# Side-chain substitutions in a minibinder against a DUF4259 protein

A site built from short stretches of helix and loop poses a mixed chemical problem: a binder has to cover nonpolar side chains while leaving nearby backbone groups and carboxylates with partners or access to water. The site studied here, on a DUF4259 domain-containing protein from Myxococcota, was of this kind.

Target sequence: MRAVSVRSSERGDLRVWGTGSFENEAAMRWVEHLEDAPDLEWVVSSLDEVLELDEAGDAPDSRSASRAIAAAETVAALASEPASSLPEEVRQWCFDNPGAELDEITPRALQALGVVLGESALREIYEEAGDLDGWEAEVEGLRDRLRG

Starting 68-residue minibinder: PEELSEEERERREARERFREHMEWMFELLERMYERLLAKGGGASEREIRAFLELLMKIIRKLLREAAQ

Predicted starting complex, target first:
């Protein structure tokens, strides 16, 4: 095994390339799973993953946080407030799964984002990269669209 | 000279964003309608409410735009 100080995917480090909700490898893999989802379970379970970690007193890992952000973007799009940079696959999924019951899901998405913003390994990644303010602004903008 | 104003450029871009957002909402509304039709009498009250709320949101945004 070799040490890879900058790229450590073998250690599970999350690769990011921007501050946007889908500008990381976990979000893109999340989108691949969404394409085949027959209902909201994939979206809901991604939000619950973060909420359950928070209830246990654990800070979310970067992949769980990234999945929750992608799920919240999908909720915002279903609620008619899509990000301008929404992946085409997510756009198509939303149009194939309209009329979702969002009454209980939207507050959970807002709550999950609060957890991610407060303390998460994903926050630490952006802080170390010098992009914390930009990333926080992106996530807060998503929260604003959910409050809609 | 109309097109050189920064304010006019910003208004033009805002009109484009409005159009794109309306197109999203109309597409979503159409897809919701098709789903309600496929269910016939089986649609839940929550599904019907979601459809009507989006319709009302679209109407309110159109009326606000027309009032400018």
């Amino acid at each position: 095994m070799r040490a890879v100080s900058v790229r450590s995917s073998e250690r599970g480090d999350l690769r990011v390339w921007g501050t946007g909700s889908f500008e990381n490898e976990a979000a893109m893999r999340w989108v691949e799973h969404l394409e085949d989802a027959p209902d909201l379970e994939w979206v809901v379970s991604s939000l619950d993953e973060v909420l359950e970690l928070d209830e246990a007193g654990d800070a979310p890992d970067s992949r769980s946080a990234s999945r929750a952000i992608a799920a919240a973007e999908t909720v915002a799009a279903l609620a008619s407030e899509p990000a301008s940079s929404l992946p085409e696959e997510v756009r198509q999924w939303c149009f194939d799964n309209p009329g979702a019951e969002l009454d209980e899901i939207t507050p959970r998405a807002l709550q999950a984002l609060g957890v991610v913003l407060g303390e998460s390994a994903l926050r630490e990644i952006y802080e170390e990269a010098g992009d914390l303010d930009g990333w926080e602004a992106e996530v807060e903008g998503l929260r604003d669209r959910l409050r809609g | 000279p109309e097109e050189l104003s920064e304010e006019e450029r910003e208004r033009r871009e805002a009109r484009e964003r409005f159009r794109e957002h309306m197109e999203w909402m109309f597409e979503l509304l159409e897809r919701m309608y098709e789903r309600l039709l496929a269910k016939g009498g089986g649609a839940s009250e929550r599904e019907i409410r979601a459809f009507l709320e989006l319709l009302m949101k679209i109407i309110r945004k159109l009326l606000r735009e027309a009032a400018q």

All structures and binding effects described here were predicted by computation, and none was measured. Each candidate was made from the best design so far, called the parent, and compared with it.

1. The first candidate had leucine in place of Arg31, a residue of the binder's first helix that lay against target Phe95 and Pro98 and formed a salt bridge with Asp96. Predicted affinity decreased sharply. No reliable binding arrangement emerged, suggesting that a nonpolar side chain could not replace arginine's reach and charge.

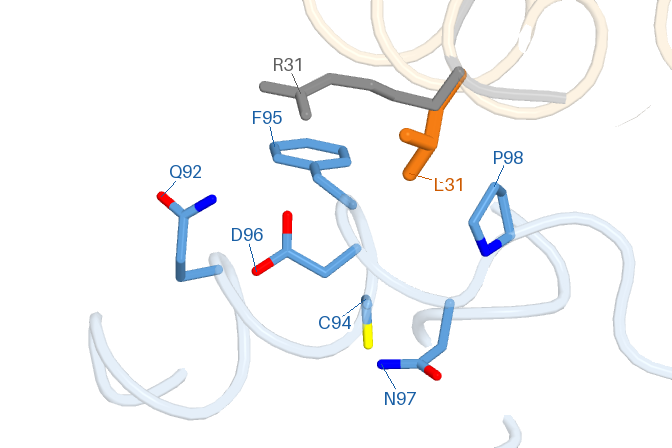
Leucine (orange) in place of Arg31 (gray), laid onto the parent's pose, with target residues including Phe95, Asp96 and Pro98 in blue. Here and below, any dashes link polar atoms that lie close in one sampled model; the discussion ignores those that don't recur across predictions.

2. Valine went in place of binder Met32, which touched target Pro98 and Gly99. The candidate ranked lower than the parent. Valine kept only the Pro98 contact, probably being too short to reach Gly99, and a new salt bridge from binder Lys61 to target Glu81 did not make up the difference.

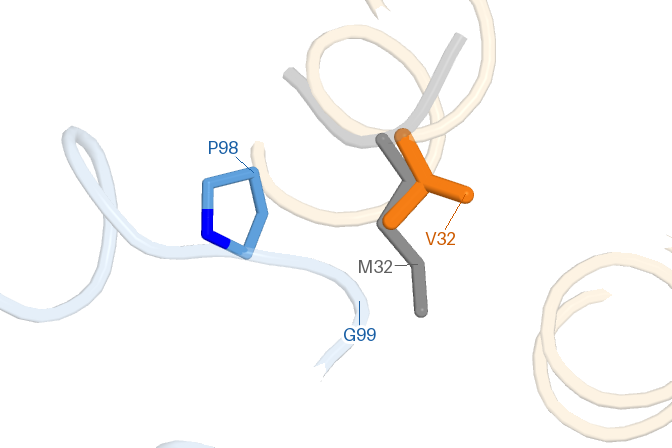
Valine in place of Met32, beside target Pro98 and Gly99.

3. Serine was put in place of binder Leu28, which sat among target Ser80, Phe95 and Pro98. This candidate scored far below the parent. Its placement was uncertain, but a small polar side chain would plausibly leave that largely nonpolar patch uncovered.

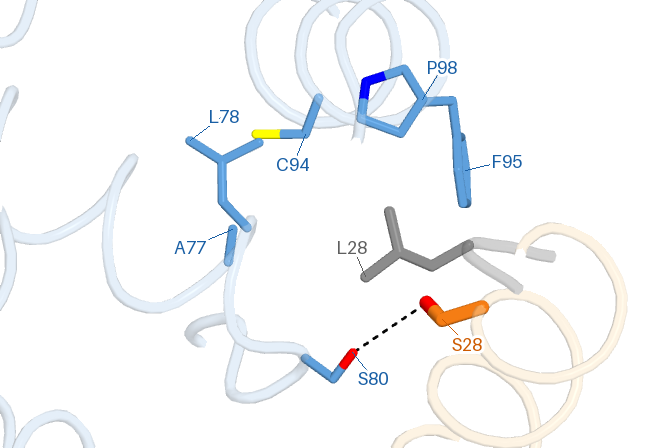
Serine in place of Leu28, with target Ser80, Phe95 and Pro98.

4. Two substitutions came together: arginine in place of Glu27, which leaned on target Phe95, and phenylalanine in place of Lys57, which reached from the second helix to form a hydrogen bond with target Ser80 and a salt bridge with Glu81. Predicted affinity was much lower. The complex could not be modelled with confidence, and neither substitution could be blamed alone.

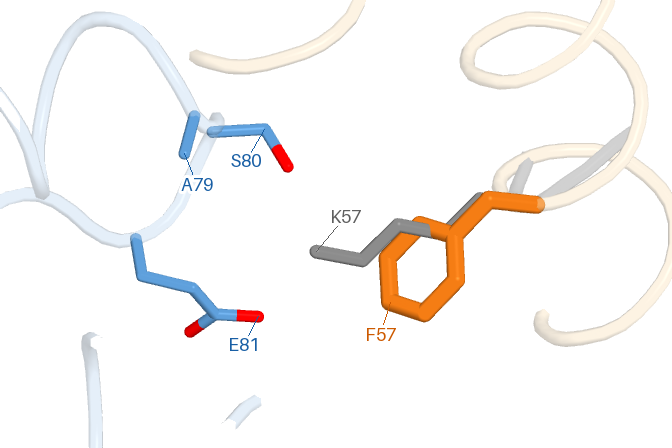
Phenylalanine in place of Lys57, laid onto the parent's pose near target Ala79, Ser80 and Glu81.

5. The binder next received glutamate in place of Arg46 and arginine in place of Glu47. Arg46 had formed a salt bridge with target Glu101, while Glu47 only grazed target Gly99. The candidate was far inferior by the score. It gave no dependable structure, though repulsion between the new Glu46 and target Glu101 was one possible cause.

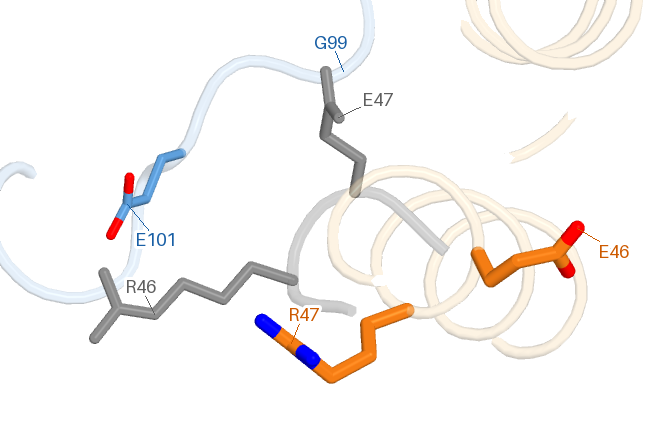
Glutamate in place of Arg46 and arginine in place of Glu47, laid onto the parent's pose near target Gly99 and Glu101.

6. Isoleucine was tried in place of Arg31, the binder's contact with target Phe95, Asp96 and Pro98. It ranked far lower. As with leucine, the binding arrangement was unresolved, so moving the branch point apparently did nothing to replace the lost length or charge.

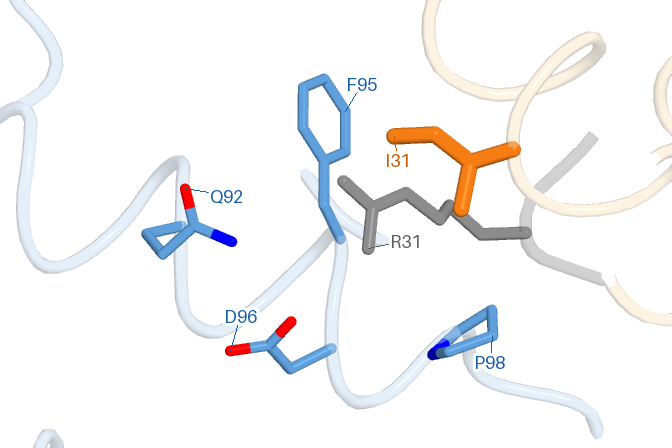
Isoleucine in place of Arg31, with target Phe95, Asp96 and Pro98.

7. Valine went in place of binder Trp24, whose ring hydrogen-bonded to the backbone of target Ala77 and nestled among Ala77, Ser80, Pro82, Leu86, Arg91, Cys94 and Phe95. Predicted affinity decreased greatly. No trustworthy complex was found, and valine was probably too small to fill this space.

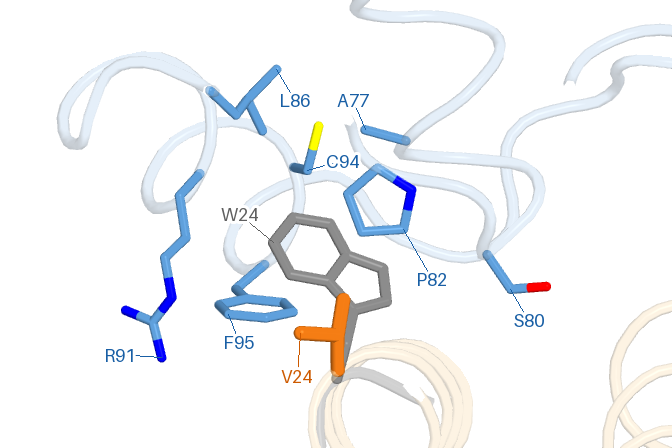
Valine in place of Trp24, laid onto the parent's pose among target Ala77, Pro82, Arg91 and Phe95.

8. This candidate carried threonine in place of Lys57, the polar partner of target Ser80 and Glu81. It scored far below the parent. Its contacts could not be assigned reliably, but threonine, though able to hydrogen-bond, presumably lacked the length and charge to engage Glu81.

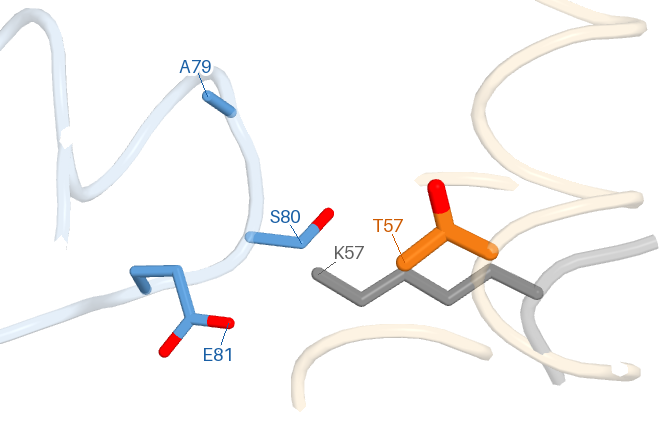
Threonine in place of Lys57, beside target Ala79, Ser80 and Glu81.

9. Tyrosine was put in place of binder Arg31, which spanned target Phe95 and Pro98 and paired with Asp96. Predicted affinity was far lower. The binder had no well-defined position, suggesting that aromatic bulk was no substitute for a flexible, positively charged chain.

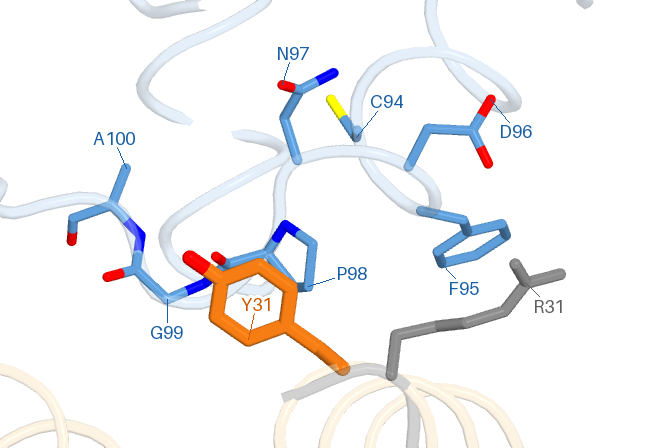
Tyrosine in place of Arg31, laid onto the parent's pose near target Phe95, Asp96 and Pro98.

10. Tyrosine in place of Leu28 was combined with isoleucine in place of Arg31. Both original residues touched target Phe95 and Pro98, and Leu28 also met Ser80. The candidate ranked far lower and gave no credible complex. Isoleucine alone had already been very costly, so this said little about tyrosine at position 28.

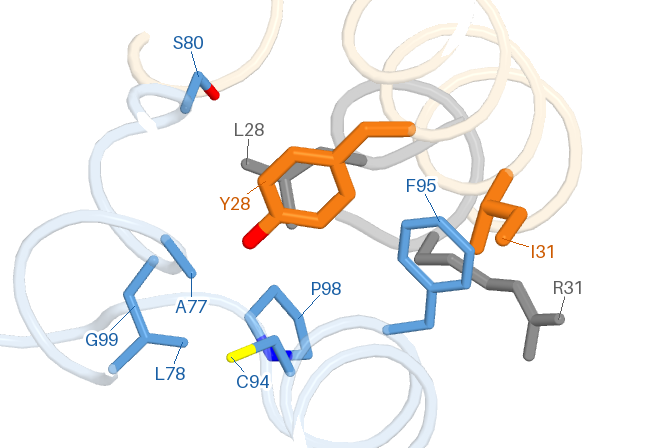
Tyrosine in place of Leu28 and isoleucine in place of Arg31, with target Ser80, Phe95 and Pro98.

11. Tryptophan in place of Glu27 accompanied methionine in place of Arg31. Both original residues bordered target Phe95, with Arg31 also reaching Asp96 and Pro98. By the score, the result was greatly inferior. Its geometry was uncertain, and the lost charge at position 31, the added bulk at 27 or both could have been responsible.

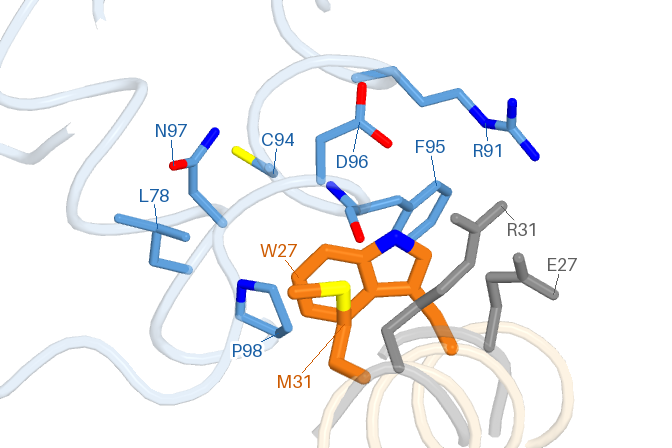
Tryptophan in place of Glu27 and methionine in place of Arg31, laid onto the parent's pose near target Phe95, Asp96 and Pro98.

12. Lysine went in place of binder Arg35, which rested on target Pro98. Predicted affinity increased, and this candidate replaced the starting design as the parent. Lysine kept the contact and added a hydrogen bond to the Pro98 backbone. Its compact ammonium group may have met the loop's carbonyl more easily than arginine's broad guanidinium.

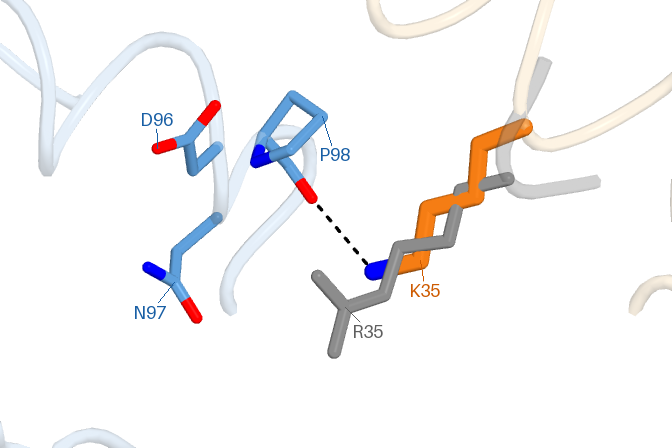
Lysine in place of Arg35, beside target Asp96, Asn97 and Pro98.

13. Alanine was tried in place of binder Met25, which lay against target Ser80. The candidate scored below the parent. Alanine scarcely reached Ser80, and binder His21 and Lys35 lost their hydrogen bonds to the target backbone, although binder Leu28 gained a contact with target Leu78 and binder Lys61 a salt bridge with target Glu81. Removing the bulk perhaps let the binder shift.

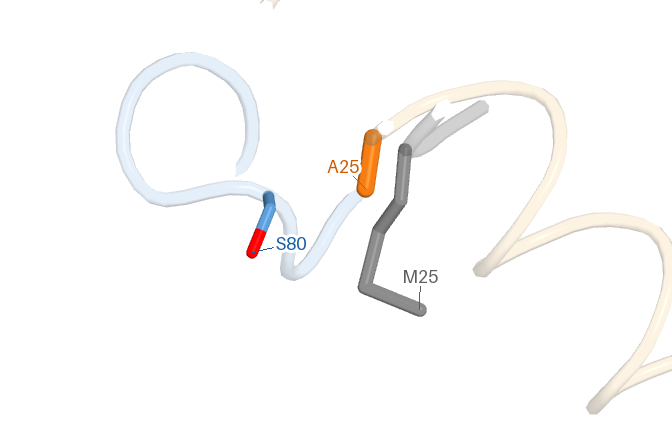
Alanine in place of Met25, beside target Ser80.

14. Aspartate in place of Glu27, a neighbor of target Phe95, was paired with methionine in place of Lys35, which touched target Pro98 and hydrogen-bonded to its backbone. Predicted affinity decreased steeply. No reliable contacts could be read. Methionine's side chain could not donate that bond and aspartate had less reach, but their effects were not separated.

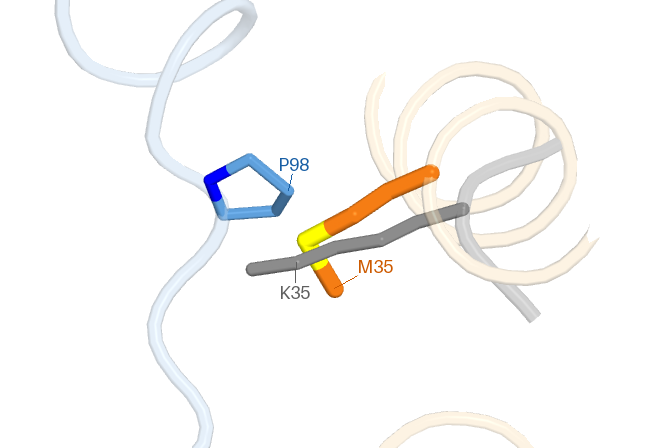
Methionine in place of Lys35, beside target Pro98.

15. Glutamate went in place of Leu54, a second-helix residue that only brushed target Ser80. The candidate ranked far lower, with no settled position on the target. So marginal a contact did not explain the loss; a charge here may have been partly buried or may have disturbed the binder's own packing.

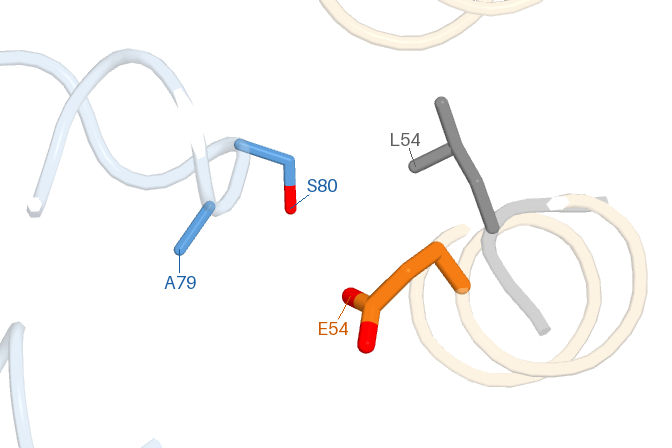
Glutamate in place of Leu54, laid onto the parent's pose near target Ala79 and Ser80.

16. Phenylalanine was put in place of binder His21, which hydrogen-bonded to the backbone of target Ser80. Predicted affinity was much lower. The modelled complex was unreliable, but the likely cost was exchanging a polar ring for one unable to make that bond.

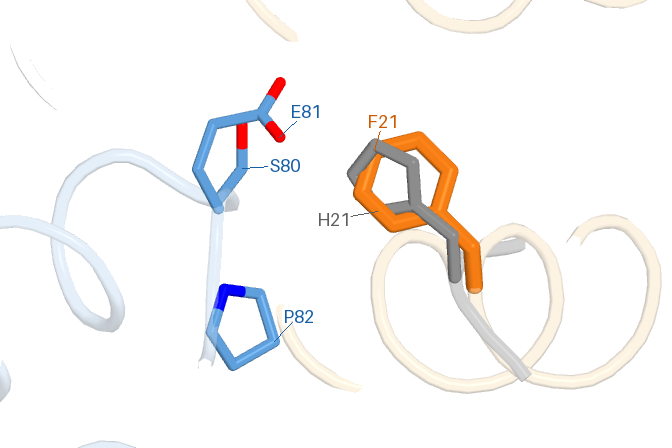
Phenylalanine in place of His21, laid onto the parent's pose near target Ser80, Glu81 and Pro82.

17. Phenylalanine in place of Trp24 came with lysine in place of Arg31. Trp24 filled the space around target Pro82 and Phe95 and hydrogen-bonded to the Ala77 backbone; Arg31 touched target Phe95 and Pro98 but, in this parent, had no salt bridge with Asp96. The candidate was superior by the score and became the parent. Phe24 met target Ala77, Ser80, Pro82, Arg91 and Phe95, giving up Leu86, Cys94 and the hydrogen bond, while Lys31 retained arginine's contacts. Keeping an aromatic ring and a positive charge probably preserved the fit, but the contacts did not explain the gain, and neither substitution could be credited alone.

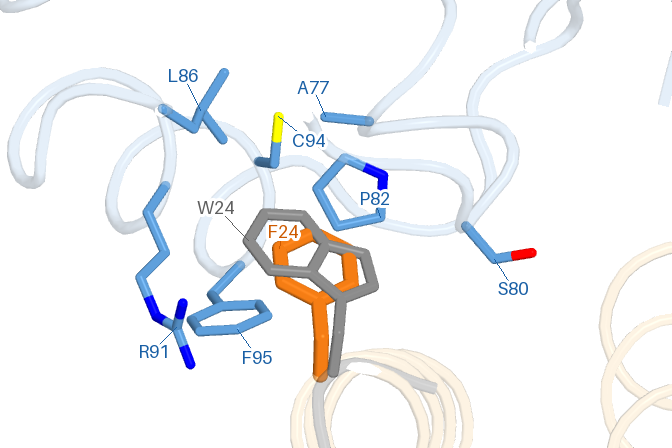
Phenylalanine in place of Trp24, among target Ala77, Ser80, Pro82, Arg91 and Phe95.

The best design overall was candidate 17, carrying phenylalanine in place of Trp24 and lysine in place of both Arg31 and Arg35. It ranked far higher than the starting design, and its interface was predicted with confidence.

Final sequence: PEELSEEERERREARERFREHMEFMFELLEKMYEKLLAKGGGASEREIRAFLELLMKIIRKLLREAAQ

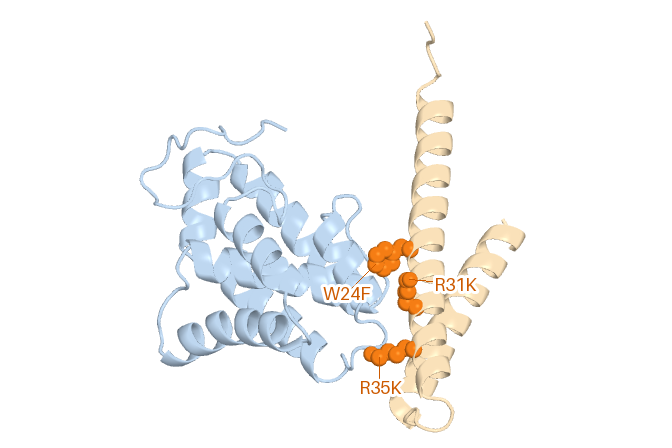
The final complex, with the target pale blue, the binder pale orange and the substituted side chains Phe24, Lys31 and Lys35 as orange spheres.

Against this target, the predictions favored a nonpolar center on the binder's first helix: an aromatic ring at position 24 between target Ala77, Pro82 and Phe95, leucine at 28 against Phe95 and Pro98, and long methionines at 25 and 32 reaching Ser80 and the Pro98 loop. Position 31 did best with a long, positively charged side chain, even without a salt bridge to target Asp96. Binder Glu27 stayed beside target Phe95 but was never varied alone.

Around that center, they favored polar partners for the target's loops: binder His21 for the Ser80 backbone, Lys35 for the Pro98 backbone, Lys57 for Ser80, Glu81 and the Ala79 backbone, and, less certainly, Arg46 for Glu101 and the Gly99 backbone. They disfavored small side chains in the center, uncharged residues at 31 or 57, phenylalanine at 21, glutamate at 54 and swapping the charges at 46 and 47.